Shaping a minibinder against a Clostridium ATP cone protein

The target was an ATP cone domain-containing protein from Clostridium, and the sequence used may represent a single domain of it. The site was a largely helical surface on which nonpolar side chains lay among lysines, glutamates and other polar residues.

Target sequence: MKVVKKDHREESFQLEKLERSIENSARDIKLELNKSDLKLISRSVLKKITMIHGADGKTSSYEIIGVTVNVLKEDKFDIIIPSYLNLI

Starting minibinder, 89 residues: MFTEEEKEILLEAVKEFYREVLGIEISEDKEEELLEALEEGKEENPNSIKFALKYLKEIESGKSSEDDKEAVTYFALGVSFAYFLPKLQ

Co-folded model of the target and the binder:
């Protein structure tokens, strides 16, 4: 899975990068996510993107943000969403 | 440029999410700003938009699946979060 960035560069999709972003967003609101929750979220995001584009497909940073917010809602981590979107 | 049908699909998806998840009601006078933001995201990211336009065309032709509708929704939401949501603050 490749990610097309805002400047049109392509890089490999990295689960660890997404997990760090979610973890930092949670910590900004004083919430410590355990590693199992972080992996569940990141694997769900990758699964949805893979269902849309296939394993060798391309996604965008915009689509990743949209999928991540939806996964956070589905998994009952709604409280993290404003921090993840930089609203607070 | 998005077609009128594409605009309707995008507006409905974004408005529903903002209302249900963020508790934000996008007023009618803000819909043009939202559409402008979606067009800006499309123009600034032509390689990224290529995948979303494929799914929009499938929806317009009636060949879409629920996964295709999700893909369009996720793209539109992501663009709105980058280019529209900050203007509401």
């Amino acid at each position: 899975m490749k990610v097309v960035k805002k400047d049109h560069r392509e890089e490999s999709f990295q689960l660890e990068k997404l997990e760090r972003s979610i973890e930092n967003s949670a910590r900004d609101i004083k919430l410590e996510l355990n590693k199992s929750d972080l992996k569940l979220i990141s694997r769900s995001v990758l699964k949805k993107i893979t269902m849309i584009h296939g394993a060798d497909g391309k996604t965008s940073s915009y689509e990743i943000i949209g999928v991540t917010v939806n996964v956070l809602k589905e998994d009952k981590f709604d409280i993290i969403i404003p921090s993840y979107l930089n609203l607070i | 440029m998005f077609t009128e049908e594409e605009k309707e699909i995008l507006l409905e998806a974004v408005k529903e999410f903002y209302r249900e998840v963020l508790g934000i009601e996008i007023s009618e006078d803000k819909e043009e700003e939202l559409l402008e933001a979606l067009e800006e995201g499309k123009e600034e990211n032509p390689n990224s938009i290529k995948f979303a336009l494929k799914y929009l065309k499938e929806i317009e032709s009636g060949k879409s699946s629920e996964d295709d509708k999700e893909a369009v929704t996720y793209f539109a939401l992501g663009v709105s979060f980058a280019y529209f949501l900050p203007k509401l603050q």

Every structure and binding outcome here came from computation rather than experiment. Each mutant was built from and compared with the parent, meaning the best design so far, and all swaps were in the binder. At the start, binder helix 4 lay across target Ile52, Tyr62 and Val69, with further contacts from the other helices.

The first mutant was F17V+L22P+E44R+A71G. In helix 1, Phe17 rested on target Val69 and Leu22 grazed Ile81 and Leu85; Glu44 in helix 2 made a backbone hydrogen bond to target His8, and Ala71 in helix 4 met Ile52. With these swaps, predicted affinity fell. No reliable complex emerged, perhaps because proline, which lacks a backbone hydrogen bond donor, disturbed helix 1.

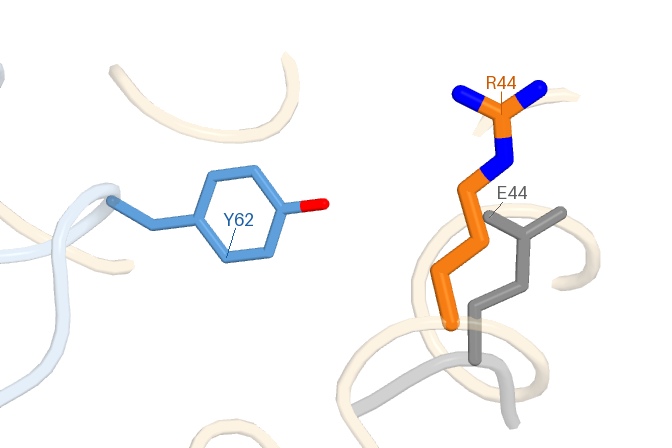
E44R is overlaid on the parent's pose near target Tyr62, with the old side chain gray, the new one orange and target residues blue. These views use one predicted model apiece and draw its polar contacts as dashes; only those that persist from model to model count as bonds in the text.

A71G was then tried alone, removing the helix 4 methyl group that lay against target Ile52. Computed binding was essentially unaltered, and the parent was kept. Gly71 only brushed target Ile52 and Glu63, so the methyl group appeared dispensable, and the preceding loss probably involved the other swaps.

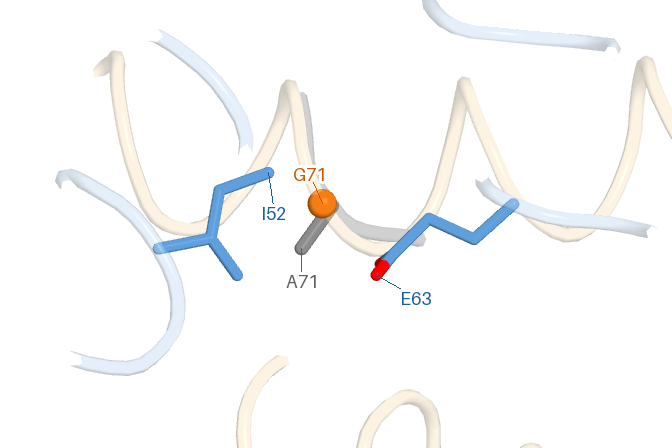
A71G is shown with target Ile52 and Glu63.

Y74M+L85Y altered helix 4. Tyr74 lay against target Ile52, Gly66, Val67 and Asn70 and hydrogen bonded to that asparagine, while binder Leu85 met target Leu87. The prediction classed this mutant as affinity-reducing. Its placement was uncertain; a flexible methionine may have replaced the broad ring poorly in this arrangement, or the added tyrosine may have fitted badly.

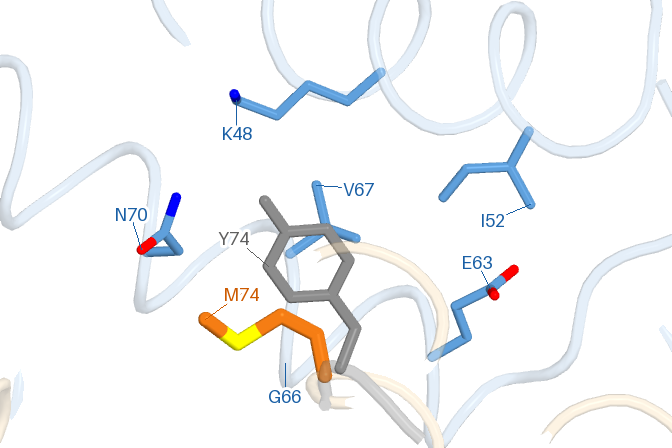
Y74M is overlaid on the parent's pose among target Lys48, Ile52, Val67 and Asn70.

D67K+Y74F removed the hydroxyl of that same Tyr74 and replaced Asp67, a helix 4 residue skimming target Met51 and Ile52. The model suggested that affinity stayed about where it was, and neither swap was kept. Lys67 lay against target Met51 and hydrogen bonded to its backbone, while Phe74 covered Lys48, Ile52, Val67 and Asn70. The hydroxyl was either unimportant or compensated for by new contacts.

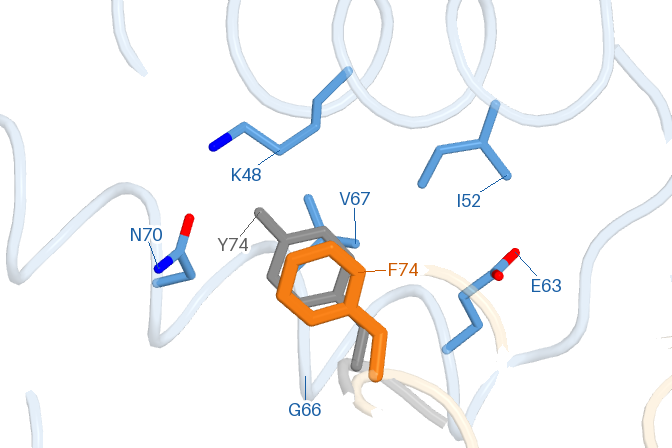
Y74F is shown among target Lys48, Ile52, Val67 and Asn70.

G78I+Q89M replaced Gly78 in helix 4, which lightly touched target Tyr62 and Gly66, and the terminal Gln89, which grazed target Leu87. With this pair, predicted affinity dropped. No dependable pose was found. Glycine lets helices approach closely, so isoleucine may have wedged them apart.

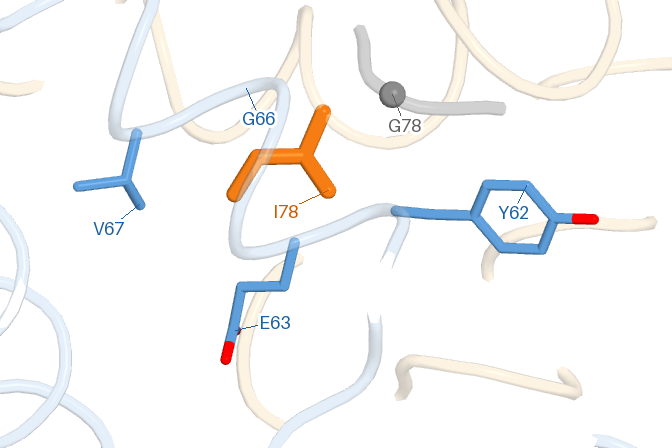
G78I is shown with target Tyr62, Glu63, Gly66 and Val67.

P46Y+N47Y+Y55F+Y74V changed helix 3 along with the broadly packed Tyr74. Pro46 rested on target His8, Asn47 brushed Val4 and His8, and Tyr55 met Ile52 and His53 while hydrogen bonding to the Ile52 backbone. Computed binding was weaker. The complex was unresolved, although losing the Tyr55 hydroxyl and Tyr74 ring together offered one possible cause.

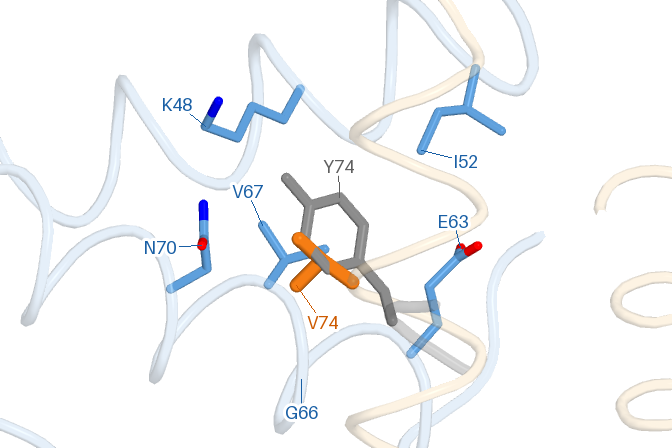
Y74V is overlaid on the parent's pose near target Ile52, Gly66, Val67 and Asn70.

L22Y+V79M enlarged Leu22 in helix 1, at the edge of target Ile81 and Leu85, and Val79 in helix 4, which leaned on target Tyr62. The mutant was predicted to be affinity-reducing. It could not be placed reliably, and crowding at either position was plausible.

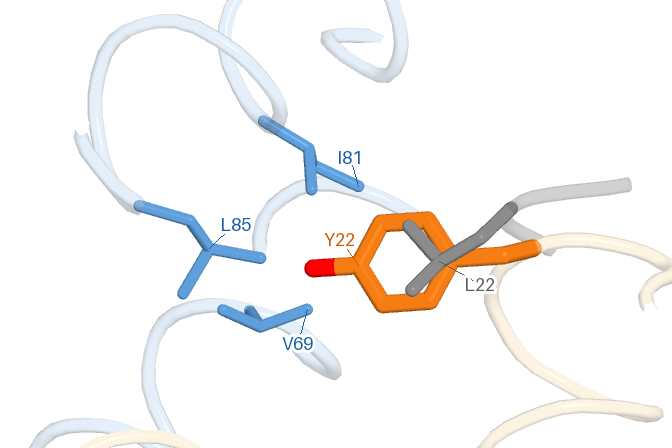
L22Y is overlaid on the parent's pose beside target Val69, Ile81 and Leu85.

V21D+P46Q+F81V+Q89L spanned the interface. Val21 in helix 1 met target Lys73, Phe81 in helix 4 covered target Val69 and Leu85, and Pro46 and Gln89 lay by target His8 and Leu87, respectively. The model suggested lower affinity than before. It gave no trustworthy contacts, but shrinking Phe81 might have uncovered a nonpolar patch.

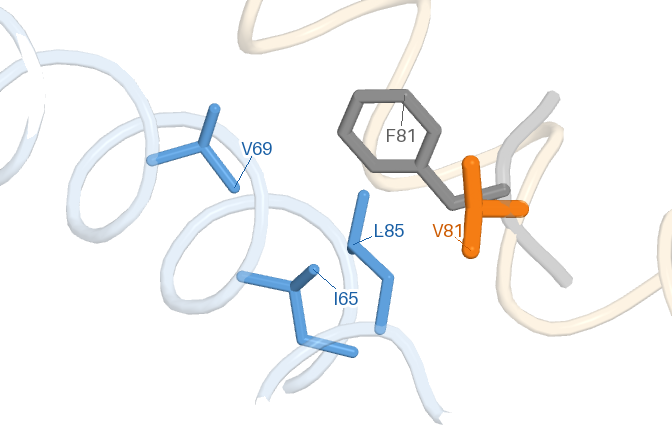
F81V is shown with target Ile65, Val69 and Leu85.

N45Y+P46E+Y74F+V79I changed the loop residue Asn45, which hydrogen bonded to target Tyr62, and Val79, which touched the same ring, together with Pro46 by target His8 and Tyr74 by Asn70. With these swaps, modelled affinity fell. The pose was uncertain. Since Phe74 had been tolerated earlier, the other swaps were likelier causes.

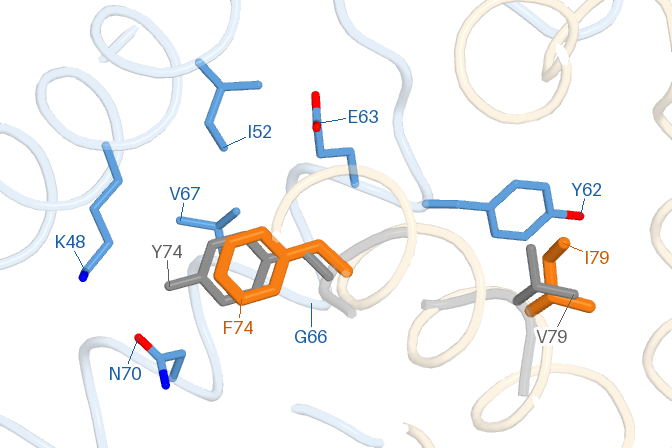
Y74F and V79I are shown with target Ile52, Tyr62, Val67 and Asn70.

V21Y+Y55M+A71L+F81L replaced Val21 against target Lys73, Tyr55 and Ala71 against target Ile52, and Phe81 against target Val69 and Leu85. The computation gave weaker binding. No convincing arrangement remained, possibly because enlarging small residues while removing rings spoiled the match between the surfaces.

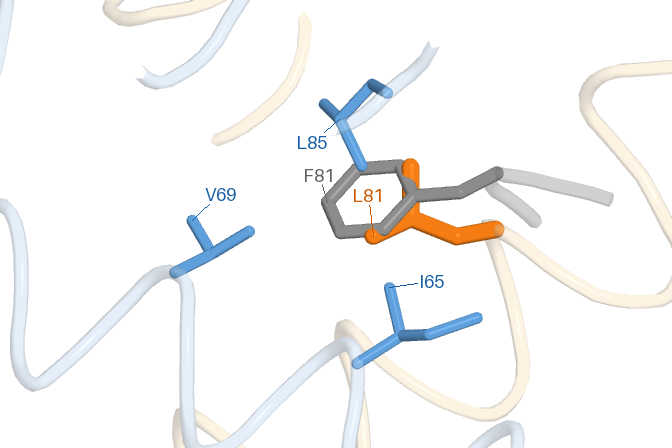
F81L is shown with target Ile65, Val69 and Leu85.

S48I replaced a helix 3 serine in faint contact with target Val4 and Ser60. The predicted class was affinity-reducing. Although no clear pose emerged, the cause lay in this swap alone, suggesting that position 48 needed a small or polar side chain.

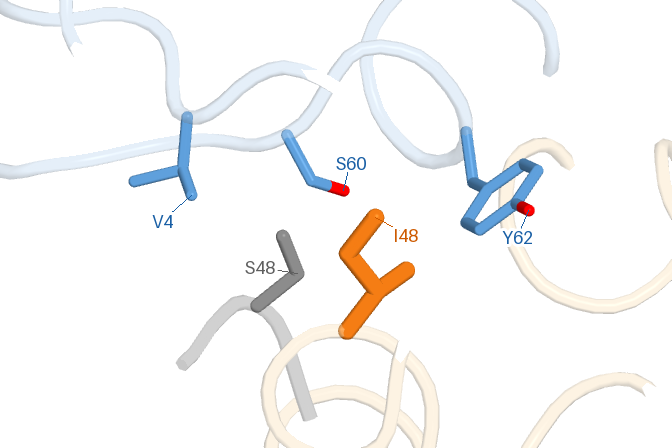
S48I is overlaid on the parent's pose near target Val4, Ser60 and Tyr62.

N47V changed the neighboring Asn47, which grazed target Val4 and His8. The model left affinity roughly where it was, so the starting design remained the parent. Val47 settled against target Val4 and Lys58, and binder Ser48 gained a hydrogen bond to target Ser60. Losses elsewhere, including the bond from binder Asn45 to target Tyr62, may have offset these gains.

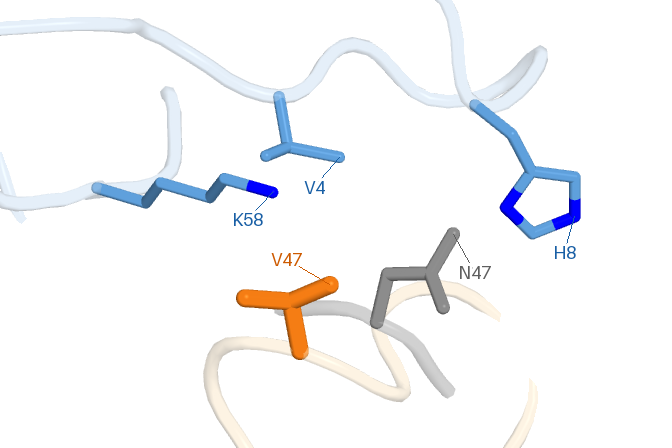
N47V is shown with target Val4, His8 and Lys58.

V21T+A71G+F75A+Y83K replaced Val21 against target Lys73, Ala71 against target Ile52, and the helix 4 rings Phe75 and Tyr83. Both rings lay on target Tyr62, and Tyr83 also hydrogen bonded to it. With these swaps, predicted affinity rose, and the mutant became the parent.

Thr21 kept its contact with target Lys73 and added a hydrogen bond, as its valine-like shape and hydroxyl allowed. Ala75 met target Glu63, Gly71 brushed Lys48 and Ile52, and Lys83 scarcely reached Tyr62. Less bulk on helix 4 may have let it seat better, although no single swap could be credited and A71G alone had been neutral.

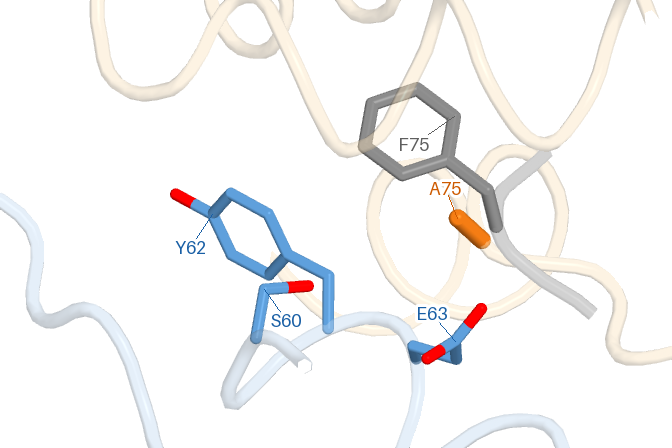
F75A is shown with target Ser60, Tyr62 and Glu63.

T21E replaced the new helix 1 threonine that hydrogen bonded to target Lys73. Computed binding was little changed, and Thr21 stayed. Glu21 lay along the lysine and formed a salt bridge with it. Charged groups give up favorable interactions with water when they pair, which may explain the lack of gain.

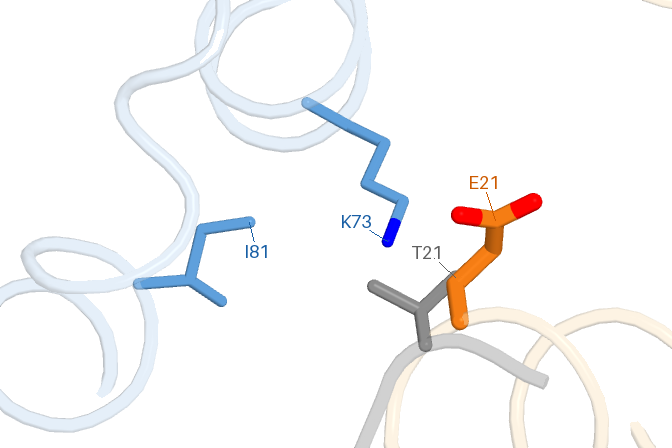
T21E is shown with target Lys73 and Ile81.

G71Y+F81Q altered helix 4, where Gly71 skimmed target Lys48 and Ile52 and Phe81 covered target Ile65, Val69 and Leu85. The mutant was predicted to be strongly affinity-reducing. No reliable complex was obtained. A ring at position 71 could have obstructed close approach, while polar glutamine probably suited the nonpolar patch poorly.

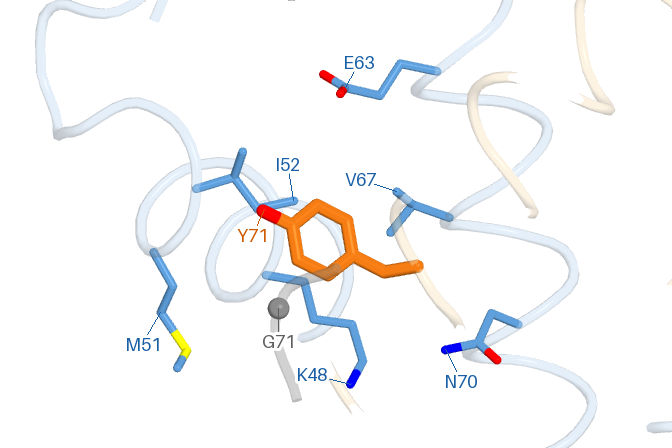
G71Y is overlaid on the parent's pose among target Lys48, Met51, Ile52 and Val67.

D67Y+A75W+G78Y+Q89M introduced rings along helix 4 and changed the terminus. Asp67 had no consistent partner, Ala75 met target Glu63, Gly78 grazed Tyr62, Ile65 and Gly66, and Gln89 rested on Leu87. The model suggested far lower affinity. The pose was indeterminate, plausibly because large rings at positions 75 and 78 held the helix away from the target.

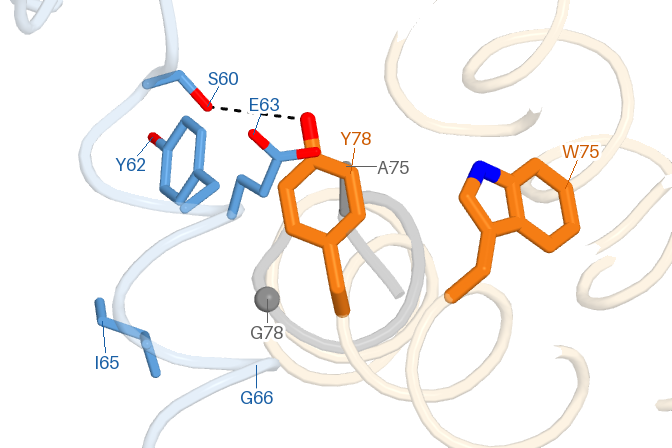
G78Y and A75W are shown with target Tyr62, Glu63, Ile65 and Gly66.

Y55L removed the helix 3 tyrosine that lay on target Ile52 and hydrogen bonded to its backbone. With this swap, predicted affinity stayed about the same, and the parent was retained. Leu55 made no persistent target contact, implying that the tyrosine's interactions contributed little in this parent.

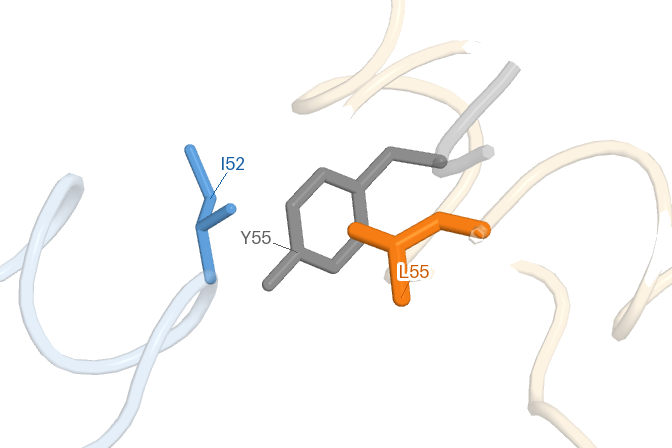
Y55L is shown beside target Ile52, with the parent overlaid on the new pose.

E60K+Y74M reversed the charge of Glu60 in helix 3, which had no regular target partner, and replaced Tyr74, which by now only grazed target Gly66. Computed binding was much tighter, and both swaps passed into the new parent.

Lys60 also lacked a steady partner and Met74 only brushed target Asn70, but the binder shifted. Its Phe17 moved from target Val69 to Asn70, Glu20 gained a backbone hydrogen bond to target Lys73, and Thr21 reached Val69 while losing its own bond to that lysine. The swapped residues' contacts did not explain the gain, though the shift might have. Y74M had earlier appeared in a losing mutant, but with a different companion swap and in a parent where the ring was extensively packed.

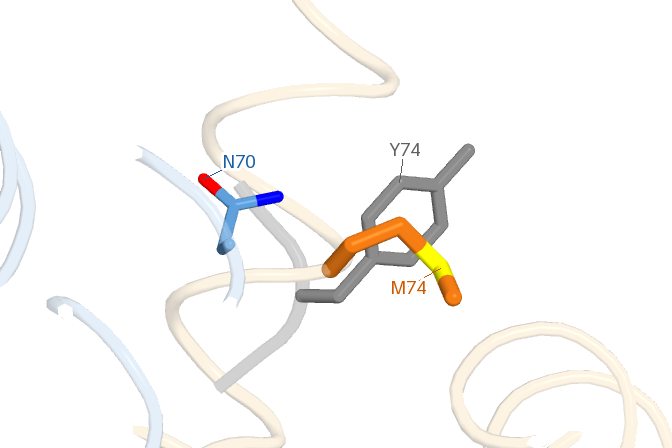
Y74M is shown beside target Asn70, with the previous parent overlaid on the new pose.

V72T exchanged a methyl group for a hydroxyl in helix 4, where Val72 lay against target Met51 and Ile52. The prediction classed the mutant as affinity-enhancing, and it was kept. Thr72 preserved those contacts and added target Lys48, while binder Phe51 gained contact with target Met51. Threonine may have suited this border between nonpolar and charged residues, although no hydrogen bond from it to the target was seen.

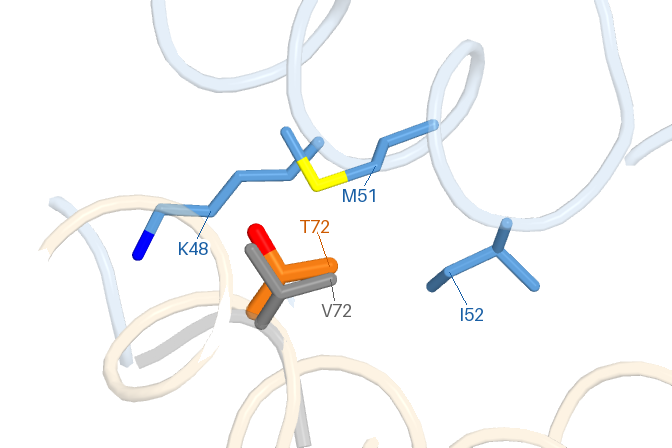
V72T is shown with target Lys48, Met51 and Ile52.

This mutant was the best design overall. It carried V21T+E60K+A71G+V72T+Y74M+F75A+Y83K, had a confidently modelled interface, and was predicted to bind far better than the starting design.

Final sequence: MFTEEEKEILLEAVKEFYRETLGIEISEDKEEELLEALEEGKEENPNSIKFALKYLKEIKSGKSSEDDKEGTTMAALGVSFAKFLPKLQ

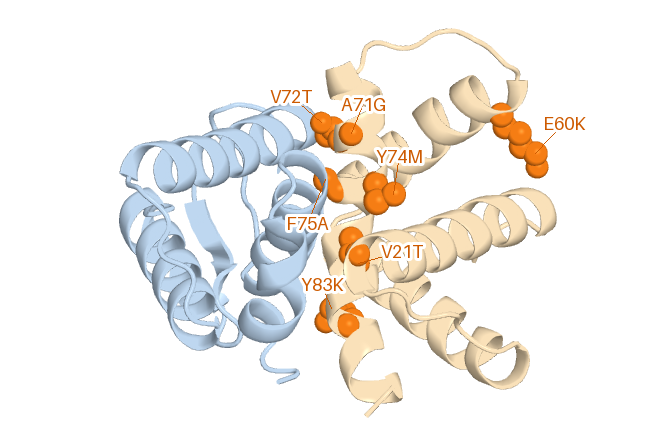
The final complex is shown with the target pale blue, the binder pale orange and the side chains that differ from the start as orange spheres.

The predictions favored a binder whose helix 4 presented small residues to the middle of the site: Gly71 with a backbone hydrogen bond to target Lys48, Thr72 and Ala76 against target Ile52, and Ala75 against target Lys48, Val67 and Asn70. Nonpolar packing continued along the helix, with Val79 and Ala82 on target Tyr62, the Phe81 ring on target Val69 and Leu85, and binder Leu85 reaching target Leu87. Helix 1 supported this with Phe17 on target Asn70, Leu22 on the patch around target Ile81, and Thr21 beside target Lys73. Binder Phe51 covered target Met51 and Ile52, while the binder's polar Glu44, Ser48 and Asp68 paired with target Ser60, Glu63 and Lys47, respectively.

The predictions disfavored isoleucine at binder position 48. They also disfavored every mutant that enlarged position 71 or 78 or replaced Leu22, Pro46, Val79 or Phe81, although those swaps were only tested in combinations. Overall, they favored a compact central helix face with its flanking nonpolar contacts intact over added bulk or an extra salt bridge.